# Redesigning a minibinder against a Thermus phosphohexomutase domain protein

The target is an alpha-D-phosphohexomutase alpha/beta/alpha domain-containing protein from Thermus.

Target sequence: MGLEEDLRELHPLPHPLFYGVDPDPKPENLPTLLVLMKAVEPPAVGFALDGDADRLSVVLPGGEVMPPDRVLKALEEALKGKEVQGDGQGRYLFPWYLPEPDPFLAALLLMGKLL

Starting minibinder: MIMIKRFKSLKDLLNFVRLIIKLFEFEMPEDEEDLLERIKETVKVSSSPEGAEPFKFYSPAFPNYKEEIIKFYRYEGSYILIIEFIKR

Predicted starting complex, target first:
Amino acid sequence: MGLEEDLRELHPLPHPLFYGVDPDPKPENLPTLLVLMKAVEPPAVGFALDGDADRLSVVLPGGEVMPPDRVLKALEEALKGKEVQGDGQGRYLFPWYLPEPDPFLAALLLMGKLL
Amino acid sequence: MIMIKRFKSLKDLLNFVRLIIKLFEFEMPEDEEDLLERIKETVKVSSSPEGAEPFKFYSPAFPNYKEEIIKFYRYEGSYILIIEFIKR
């Protein structure tokens, strides 16, 4: 496993989003991420955001997209008593933080839980 | 691995930094108030990740990583947090 296995950005583009560019990403090319995750060895996790950056897709080693209810359970376990709400479609909300979904915080929690 | 988060205001950025320090038990070489003052200064002078001062953190929440490098800068009216996880 290496840093590439943890990177949720699709690798066909050499990281243009990280060097002072627009942080408002386009819909991710999920098929490319699935291919990458099929070749990776555990522990690893892949993340993809939708075009408005509200939804988070979580991809496991072997290329399985983690179902939203399993993602929610993992977030609940990582938070140990703090509330998280899921809409079943990849939006995860932390009411004690902000009244809107936060895929960045969700991804951080999943990195800590799954890796 | 690199993650980027955008904030509409400095207050929102600083509130998020306080949150993740507590939530992930980040260890850093300075106290939190001095850290937050340094962040306020770096976003005044930095407009890209290349020029931004790196802040080193360590967290037991990410045991497969040696450390975390966080940079803060201002871009097109937003405040940007970039976090890079450094593998062992």
């Amino acid at each position: 496993m290496g840093l590439e296995e943890d990177l949720r950005e699709l690798h066909p583009l050499p990281h243009p989003l990280f060097y002072g560019v627009d942080p408002d990403p386009k819909p991710e090319n999920l098929p490319t991420l699935l291919v990458l995750m099929k070749a990776v060895e555990p522990p690893a996790v892949g993340f993809a955001l939708d075009g408005d950056a509200d939804r988070l897709s979580v991809v496991l080693p072997g290329g399985e997209v983690m179902p939203p209810d399993r993602v929610l359970k993992a977030l609940e376990e990582a938070l140990k008593g703090k509330e998280v709400q899921g809409d079943g479609q990849g939006r995860y909300l932390f009411p004690w933080y902000l009244p809107e979904p936060d895929p960045f915080l969700a991804a951080l929690l999943l990195m800590g839980k799954l890796l | 691995m690199i993650m980027i988060k955008r904030f509409k205001s400095l207050k929102d950025l600083l509130n998020f930094v306080r949150l993740i320090i507590k939530l992930f038990e980040f260890e850093m070489p300075e106290d939190e108030e001095d850290l937050l003052e340094r962040i306020k200064e770096t976003v005044k002078v930095s407009s890209s990740p290349e020029g931004a001062e790196p802040f080193k953190f360590y967290s037991p929440a990410f045991p497969n990583y040696k450390e975390e490098i966080i940079k803060f800068y201002r871009y097109e009216g937003s405040y940007i947090l970039i976090i890079e996880f450094i593998k062992r």

All structures and outcomes here are computed predictions, and no binding has been measured.

## Design 1: M1S and V45S

The binder's M1, on its first strand, rests against target F47 and M111, while V45, on its second helix, has no lasting target contact. With serine at both positions, predicted binding is improved, and this design becomes the current lead. S1 only grazes target L7 and M111, and S45 makes no steady contact. The methionine's packing appears dispensable, though the contacts do not explain the gain.

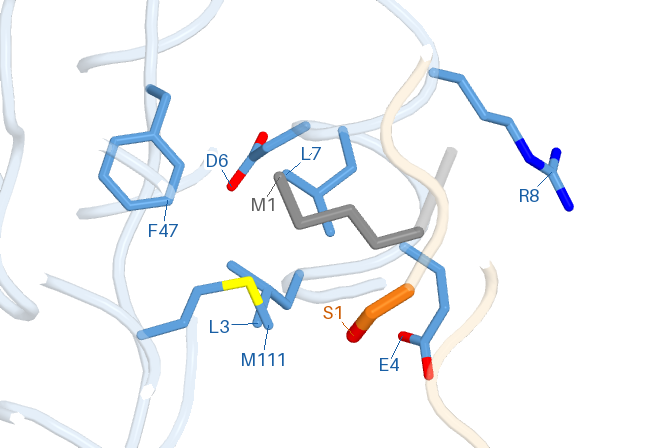
M1S near target L7, F47 and M111, with the old side chain in gray, the new one in orange and target residues in blue. These views use one predicted model apiece and draw its polar contacts as dashes; the text follows the consensus of the predictions, so the two can differ.

## Design 2: F16K, A61G and F62M

On the binder's first helix, F16 lies against target Y97 and F104. In a binder loop, A61 brushes target G112, and F62 covers M111 and G112. Predicted binding is much weaker than for the current lead, and the binder cannot be placed reliably. Removing two aromatic rings from hydrophobic contacts, and replacing one with a charge, is a plausible cause.

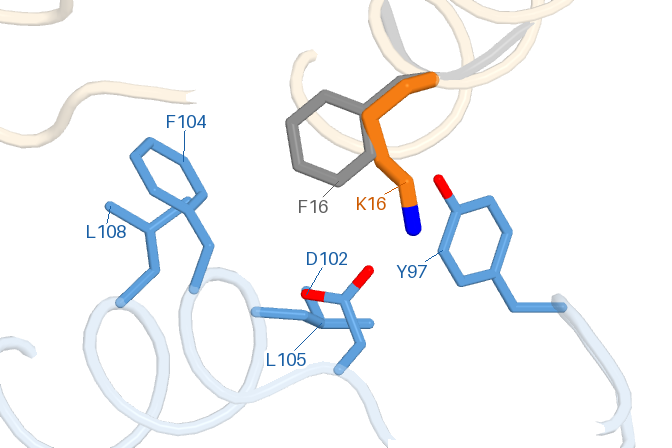
F16K, laid onto the earlier design's pose, near target Y97, D102 and F104.

## Design 3: K5R, F16L and L23A

The binder's K5, on the first strand, forms a salt bridge with target D102 and leans on F104. Binder F16 meets target Y97 and F104, and its helix neighbor L23 meets target K82. This design ranks far worse, with no trustworthy binding mode. Leucine is greasy but lacks a flat ring, and alanine offers little surface, so thinner packing along the helix may be responsible.

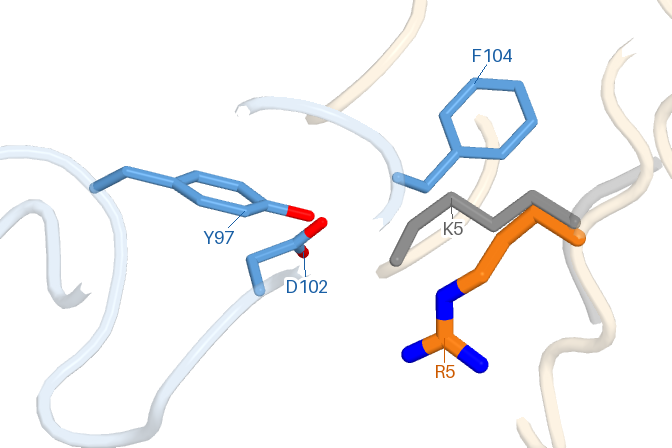
K5R, laid onto the earlier design's pose, near target Y97, D102 and F104.

## Design 4: R6E and A61G

Binder R6, on the first strand, has no stable partner on the target, and A61 lightly touches target G112. The pair is predicted to be harmful. E6 and G61 have the same contacts as their predecessors, but the binder moves and its F24 loses target L105. The charge reversal or a more flexible loop could be acting indirectly.

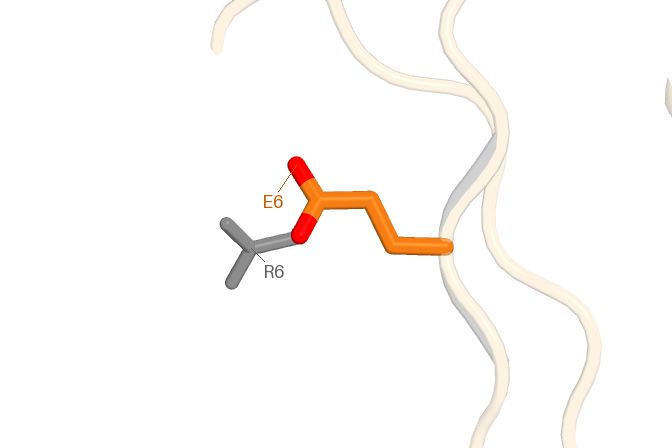
R6E, with the old binder laid onto the new pose and no target residue close enough to draw.

## Design 5: S1F and A61L

These substitutions enlarge binder S1, which skims target L7 and M111, and binder A61, which skims G112. The design underperforms badly in silico. The binder is repositioned, with its F1 contacting target H11 and M111 and making a backbone hydrogen bond to H11. L61 still only brushes G112. Extra bulk may win local contacts at the expense of the overall fit.

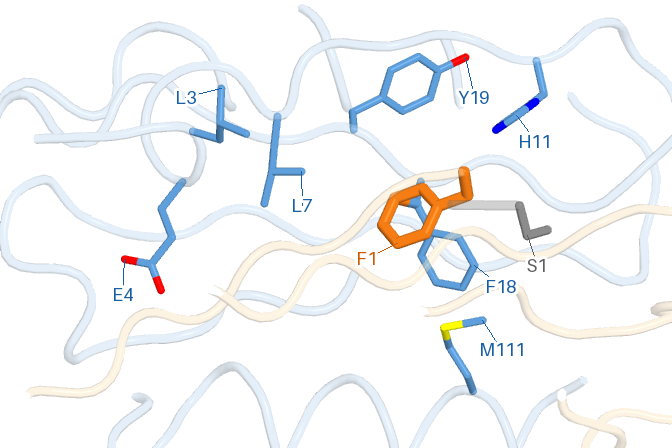
S1F near target L7, H11, F18 and M111.

## Design 6: S1V, L19V and I83V

Binder S1 is in slight contact with target L7 and M111. L19, on the binder's first helix, sits against target W96 and Y97, and I83, on its fourth strand, just reaches target F104. With three valines, predicted binding is reduced. The binder settles differently, V1 meets target M111, and V19 and V83 keep the old partners. Shorter side chains may fill those spaces less well, and valine is also less suited to a helix than leucine.

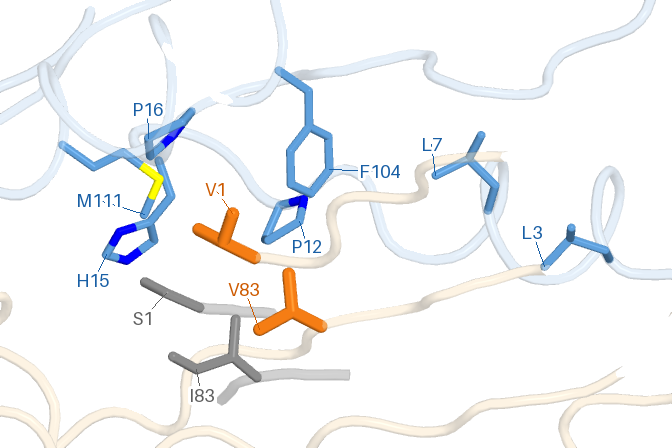
S1V and I83V near target L7, F104 and M111.

## Design 7: Y73M and F85V

Binder Y73, on the third strand, makes no persistent target contact, whereas F85, on the fourth, presses against target L108 and M111. The design ranks far worse than the current lead. M73 stays out of contact, and V85 keeps M111 but loses L108. As the binder moves, its N64 gains packing against target L115 and its F24 loses L105. Valine is probably too short to span the patch that the ring covers.

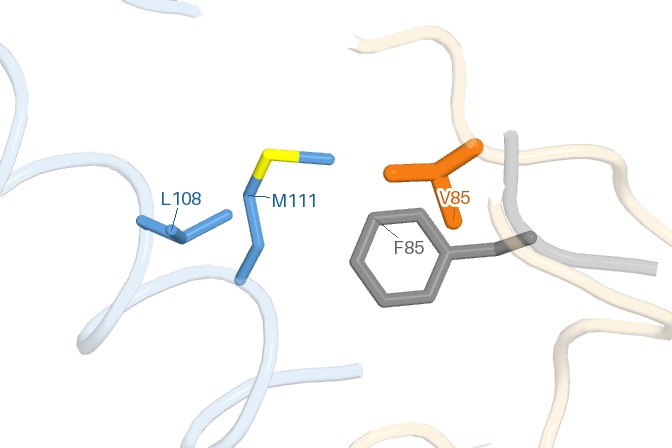
F85V beside target L108 and M111.

## Design 8: M3F and K5R

On the binder's first strand, M3 nestles among target F104, A107, L108 and M111, and K5 pairs with D102 while touching F104. Predicted binding is weaker. R5 keeps both partners, but F3 loses A107 and the binder changes position. Binder I4, L19 and I83 pick up target L7, L105 and L108 respectively, while binder F16 loses F104 and F24 loses L105. A rigid ring may fit this spot less well than flexible methionine, although arginine could also contribute.

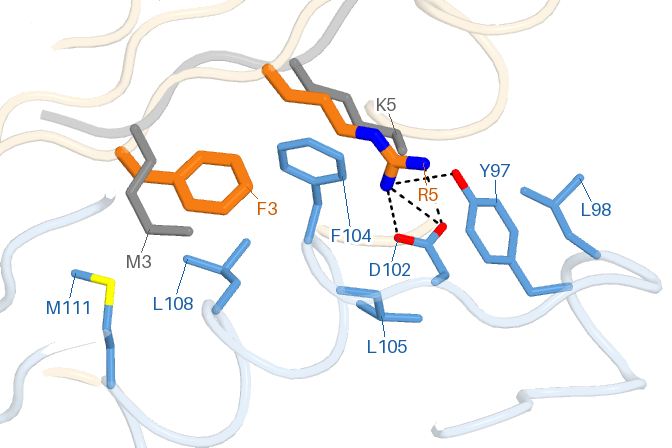
M3F and K5R near target D102, F104, L108 and M111.

## Design 9: I4M and F16R

Binder I4, on the first strand, grazes target F104, and binder F16 lies against Y97 and F104. These substitutions are predicted to be very harmful. In an altered pose, binder M4 reaches target F18 and V21. R16 rests on and hydrogen-bonds to target Y97 and forms a salt bridge with D102, but it gives up F104, and binder K5 loses its own bridge to D102. Arginine thus seems to trade aromatic packing for a charge pair the binder already has. Lysine, leucine and arginine at position 16 all accompany large losses, suggesting that the ring matters.

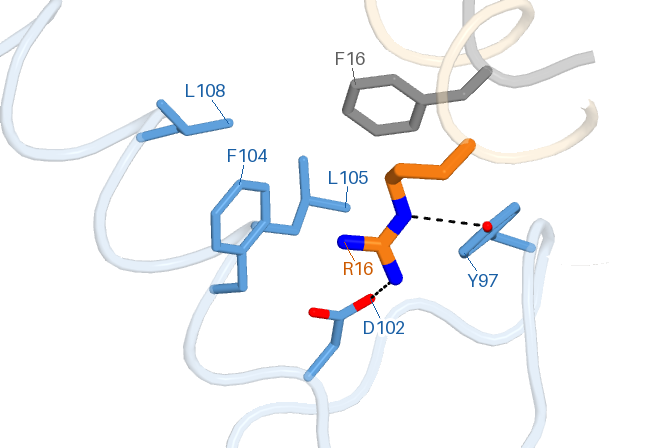
F16R near target Y97, D102 and F104.

## Design 10: L19F and N64V

Binder L19 contacts target W96 and Y97, and the binder's loop residue N64 hydrogen-bonds to the backbone of target L115. Predicted binding is sharply reduced, and no dependable complex emerges. Phenylalanine may crowd the two target rings, and branched valine may strain the loop. Valine also cannot make the side-chain hydrogen bond, but these effects cannot be separated here.

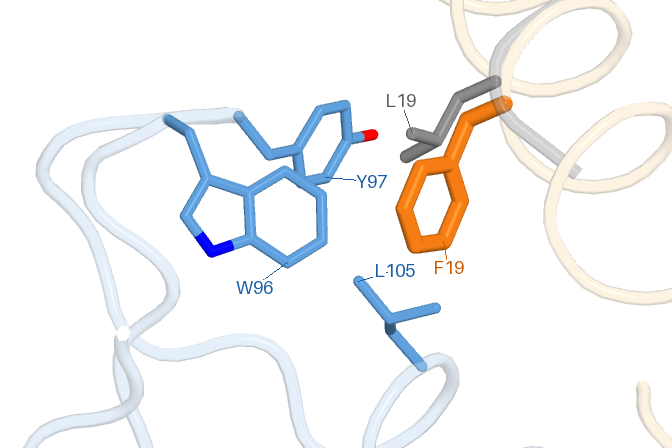
L19F, laid onto the earlier design's pose, near target W96, Y97 and L105.

## Design 11: N64A, Y65F and K87P

Binder N64 makes the hydrogen bond to the backbone of target L115, and its loop neighbor Y65 lightly touches target M111 and L115. K87, on the binder's fourth strand, has no steady contact. The design outperforms the current lead in silico and replaces it. The binder resettles, with F65 seated against target P16 and M111, A64 brushing P16, and P87 free of lasting contacts. Removing the tyrosine hydroxyl may let the ring lie closer to this nonpolar surface, though no substitution can be credited alone. The hydrogen bond from N64 appears not to be essential.

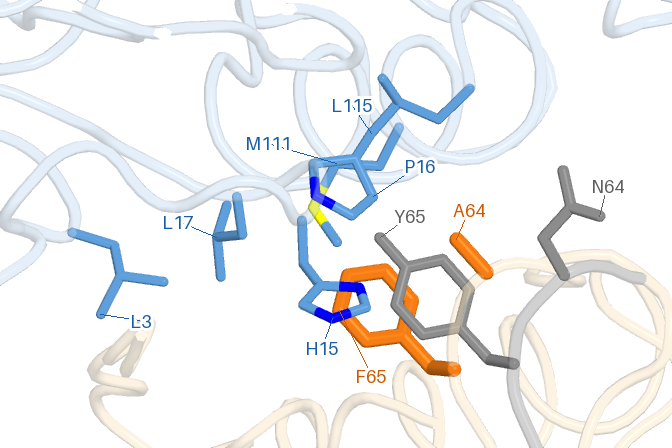
Y65F and N64A near target P16, M111 and L115.

## Design 12: I20W and F62L

I20, on the binder's first helix, just reaches target L108, while binder F62 spreads over L108, M111 and G112. This design ranks far worse, and its placement on the target is unresolved. Tryptophan may be too large, and leucine may cover less of the target helix, where G112 leaves room for a flat ring. The large loss in the design carrying F62M is consistent with that reading.

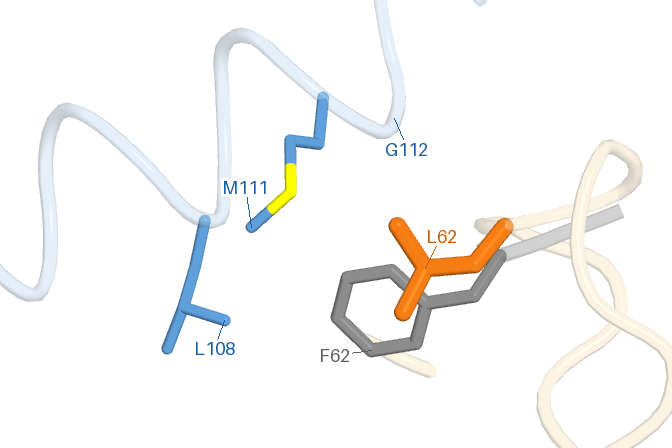
F62L beside target L108, M111 and G112.

## Design 13: S78G and I82Q

Binder S78 and I82 belong to the fourth strand, and neither has a lasting target contact. Predicted binding is stronger, so both substitutions join the current lead. G78 and Q82 also make no steady contact, but binder M3 now reaches target F18. Any benefit is probably indirect, perhaps through a small adjustment of the binder's sheet.

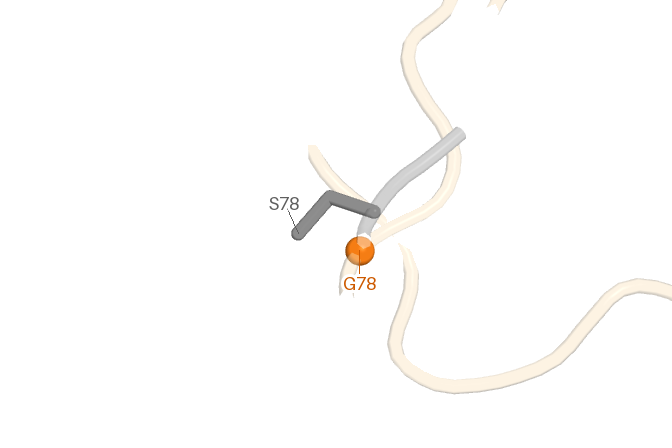
S78G, with no target residue close enough to draw.

## Design 14: I4M and F85Y

Binder I4 skims target F104, and binder F85 now sits against target F18, L108 and M111. The design underperforms the current lead in silico. M4 still only skims F104, while Y85 keeps L108 and M111 but loses F18. In the changed pose, binder I83 gains target L108 and binder P87 gains H15. A hydroxyl may be unwelcome in this hydrophobic cluster, which, together with F85V, points to a large, nonpolar side chain at 85.

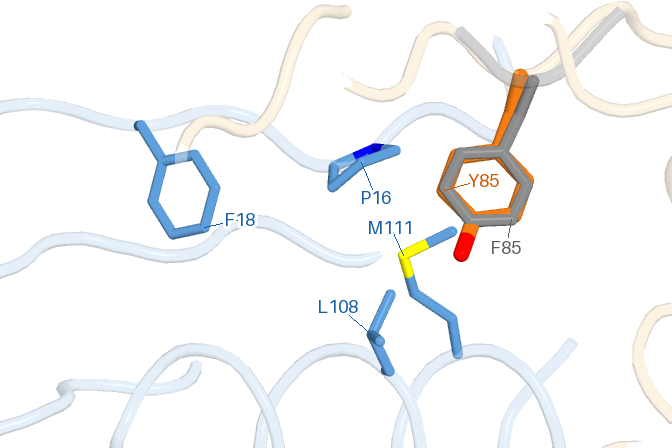
F85Y near target F18, L108 and M111.

## Design 15: I4V and E33D

Binder I4 has marginal contact with target F104, and E33, on the binder's second helix, has no steady partner. Predicted binding is essentially unchanged, and the current lead stays. V4 rests against target R8, and D33 remains out of contact. Both substitutions preserve the side chain's chemistry at peripheral positions, which may be why they are tolerated.

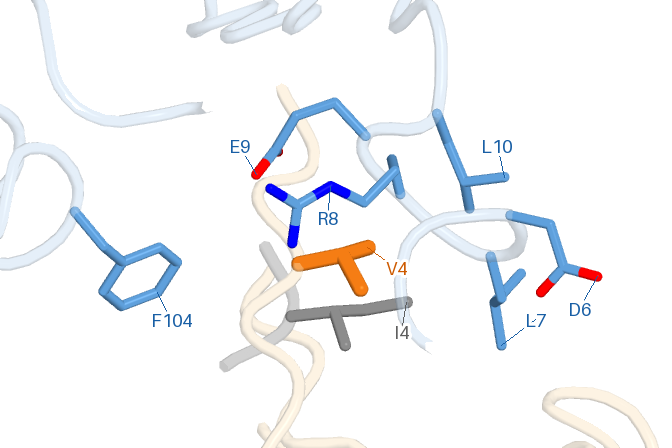
I4V near target L7, R8 and F104.

## Design 16: I2L, I83F and P87T

Binder I2, on the first strand, brushes target F18. Binder I83 brushes target F104, and P87 has no persistent contact. Together the substitutions are predicted to be harmless but bring no clear gain, so they are not kept. The binder moves: L2 grazes target F18, Y19 and G20, F83 meets L108, T87 grazes H15, and binder L81 picks up target F104. These extra contacts seem to offer an alternative fit of similar quality.

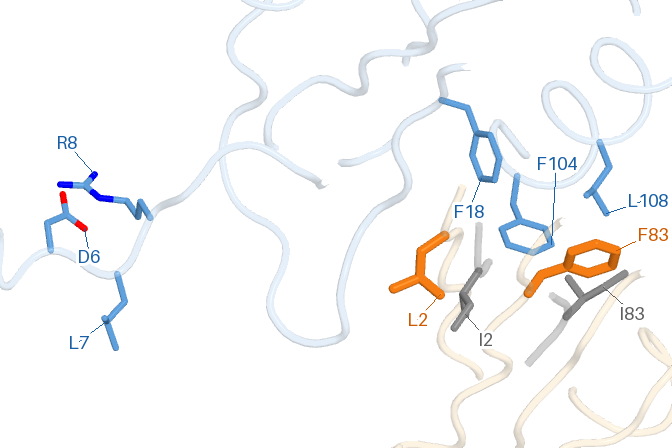
I2L and I83F near target F18, F104 and L108.

## The resulting minibinder

Design 13 is the best overall, carrying M1S, V45S, N64A, Y65F, S78G, I82Q and K87P. It ranks far better than the starting design, and its interface is predicted with confidence.

Final sequence: SIMIKRFKSLKDLLNFVRLIIKLFEFEMPEDEEDLLERIKETVKSSSSPEGAEPFKFYSPAFPAFKEEIIKFYRYEGGYILQIEFIPR

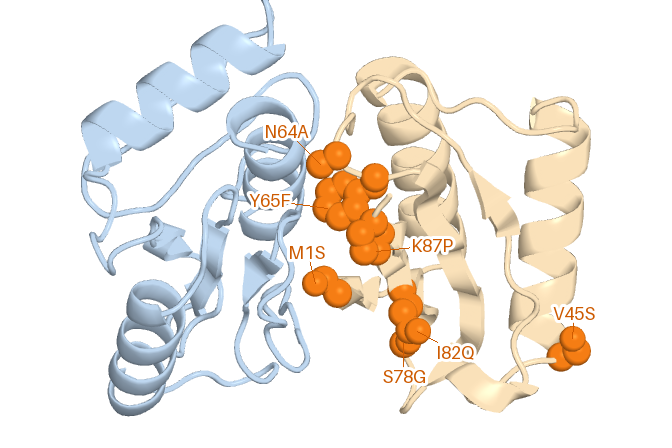
The final complex, with the target in pale blue, the binder in pale orange and side chains that differ from the start as orange spheres.

## What this target wants from a binder

The predictions favor close hydrophobic coverage of the target's helical surface from F104 to G112. Flexible binder M3 fits among target F18, F104, A107 and L108. Binder phenylalanines supply much of the rest: F16 on target Y97 and F104, F24 on L105, L108 and L109, F62 on M111 and G112, F65 on M111 and L115, and F85 on F18, L108 and M111. Binder L19 provides a medium-sized side chain for target W96 and Y97, L23 meets target L109, and K5 supplies a positive charge for target D102.

At the edges, the predictions favor small binder residues, with serine at 1 and alanine at 61 and 64. They disfavor designs that replace the ring at 16 or 62, shrink or add a hydroxyl to the ring at 85, resize L19, or put a ring at 3. Because the substitutions come in groups, these preferences are inferences. Additional contacts often bring no predicted gain, so the favored approach is to preserve the hydrophobic center and its salt bridge while tuning the loop and the positions outside the interface.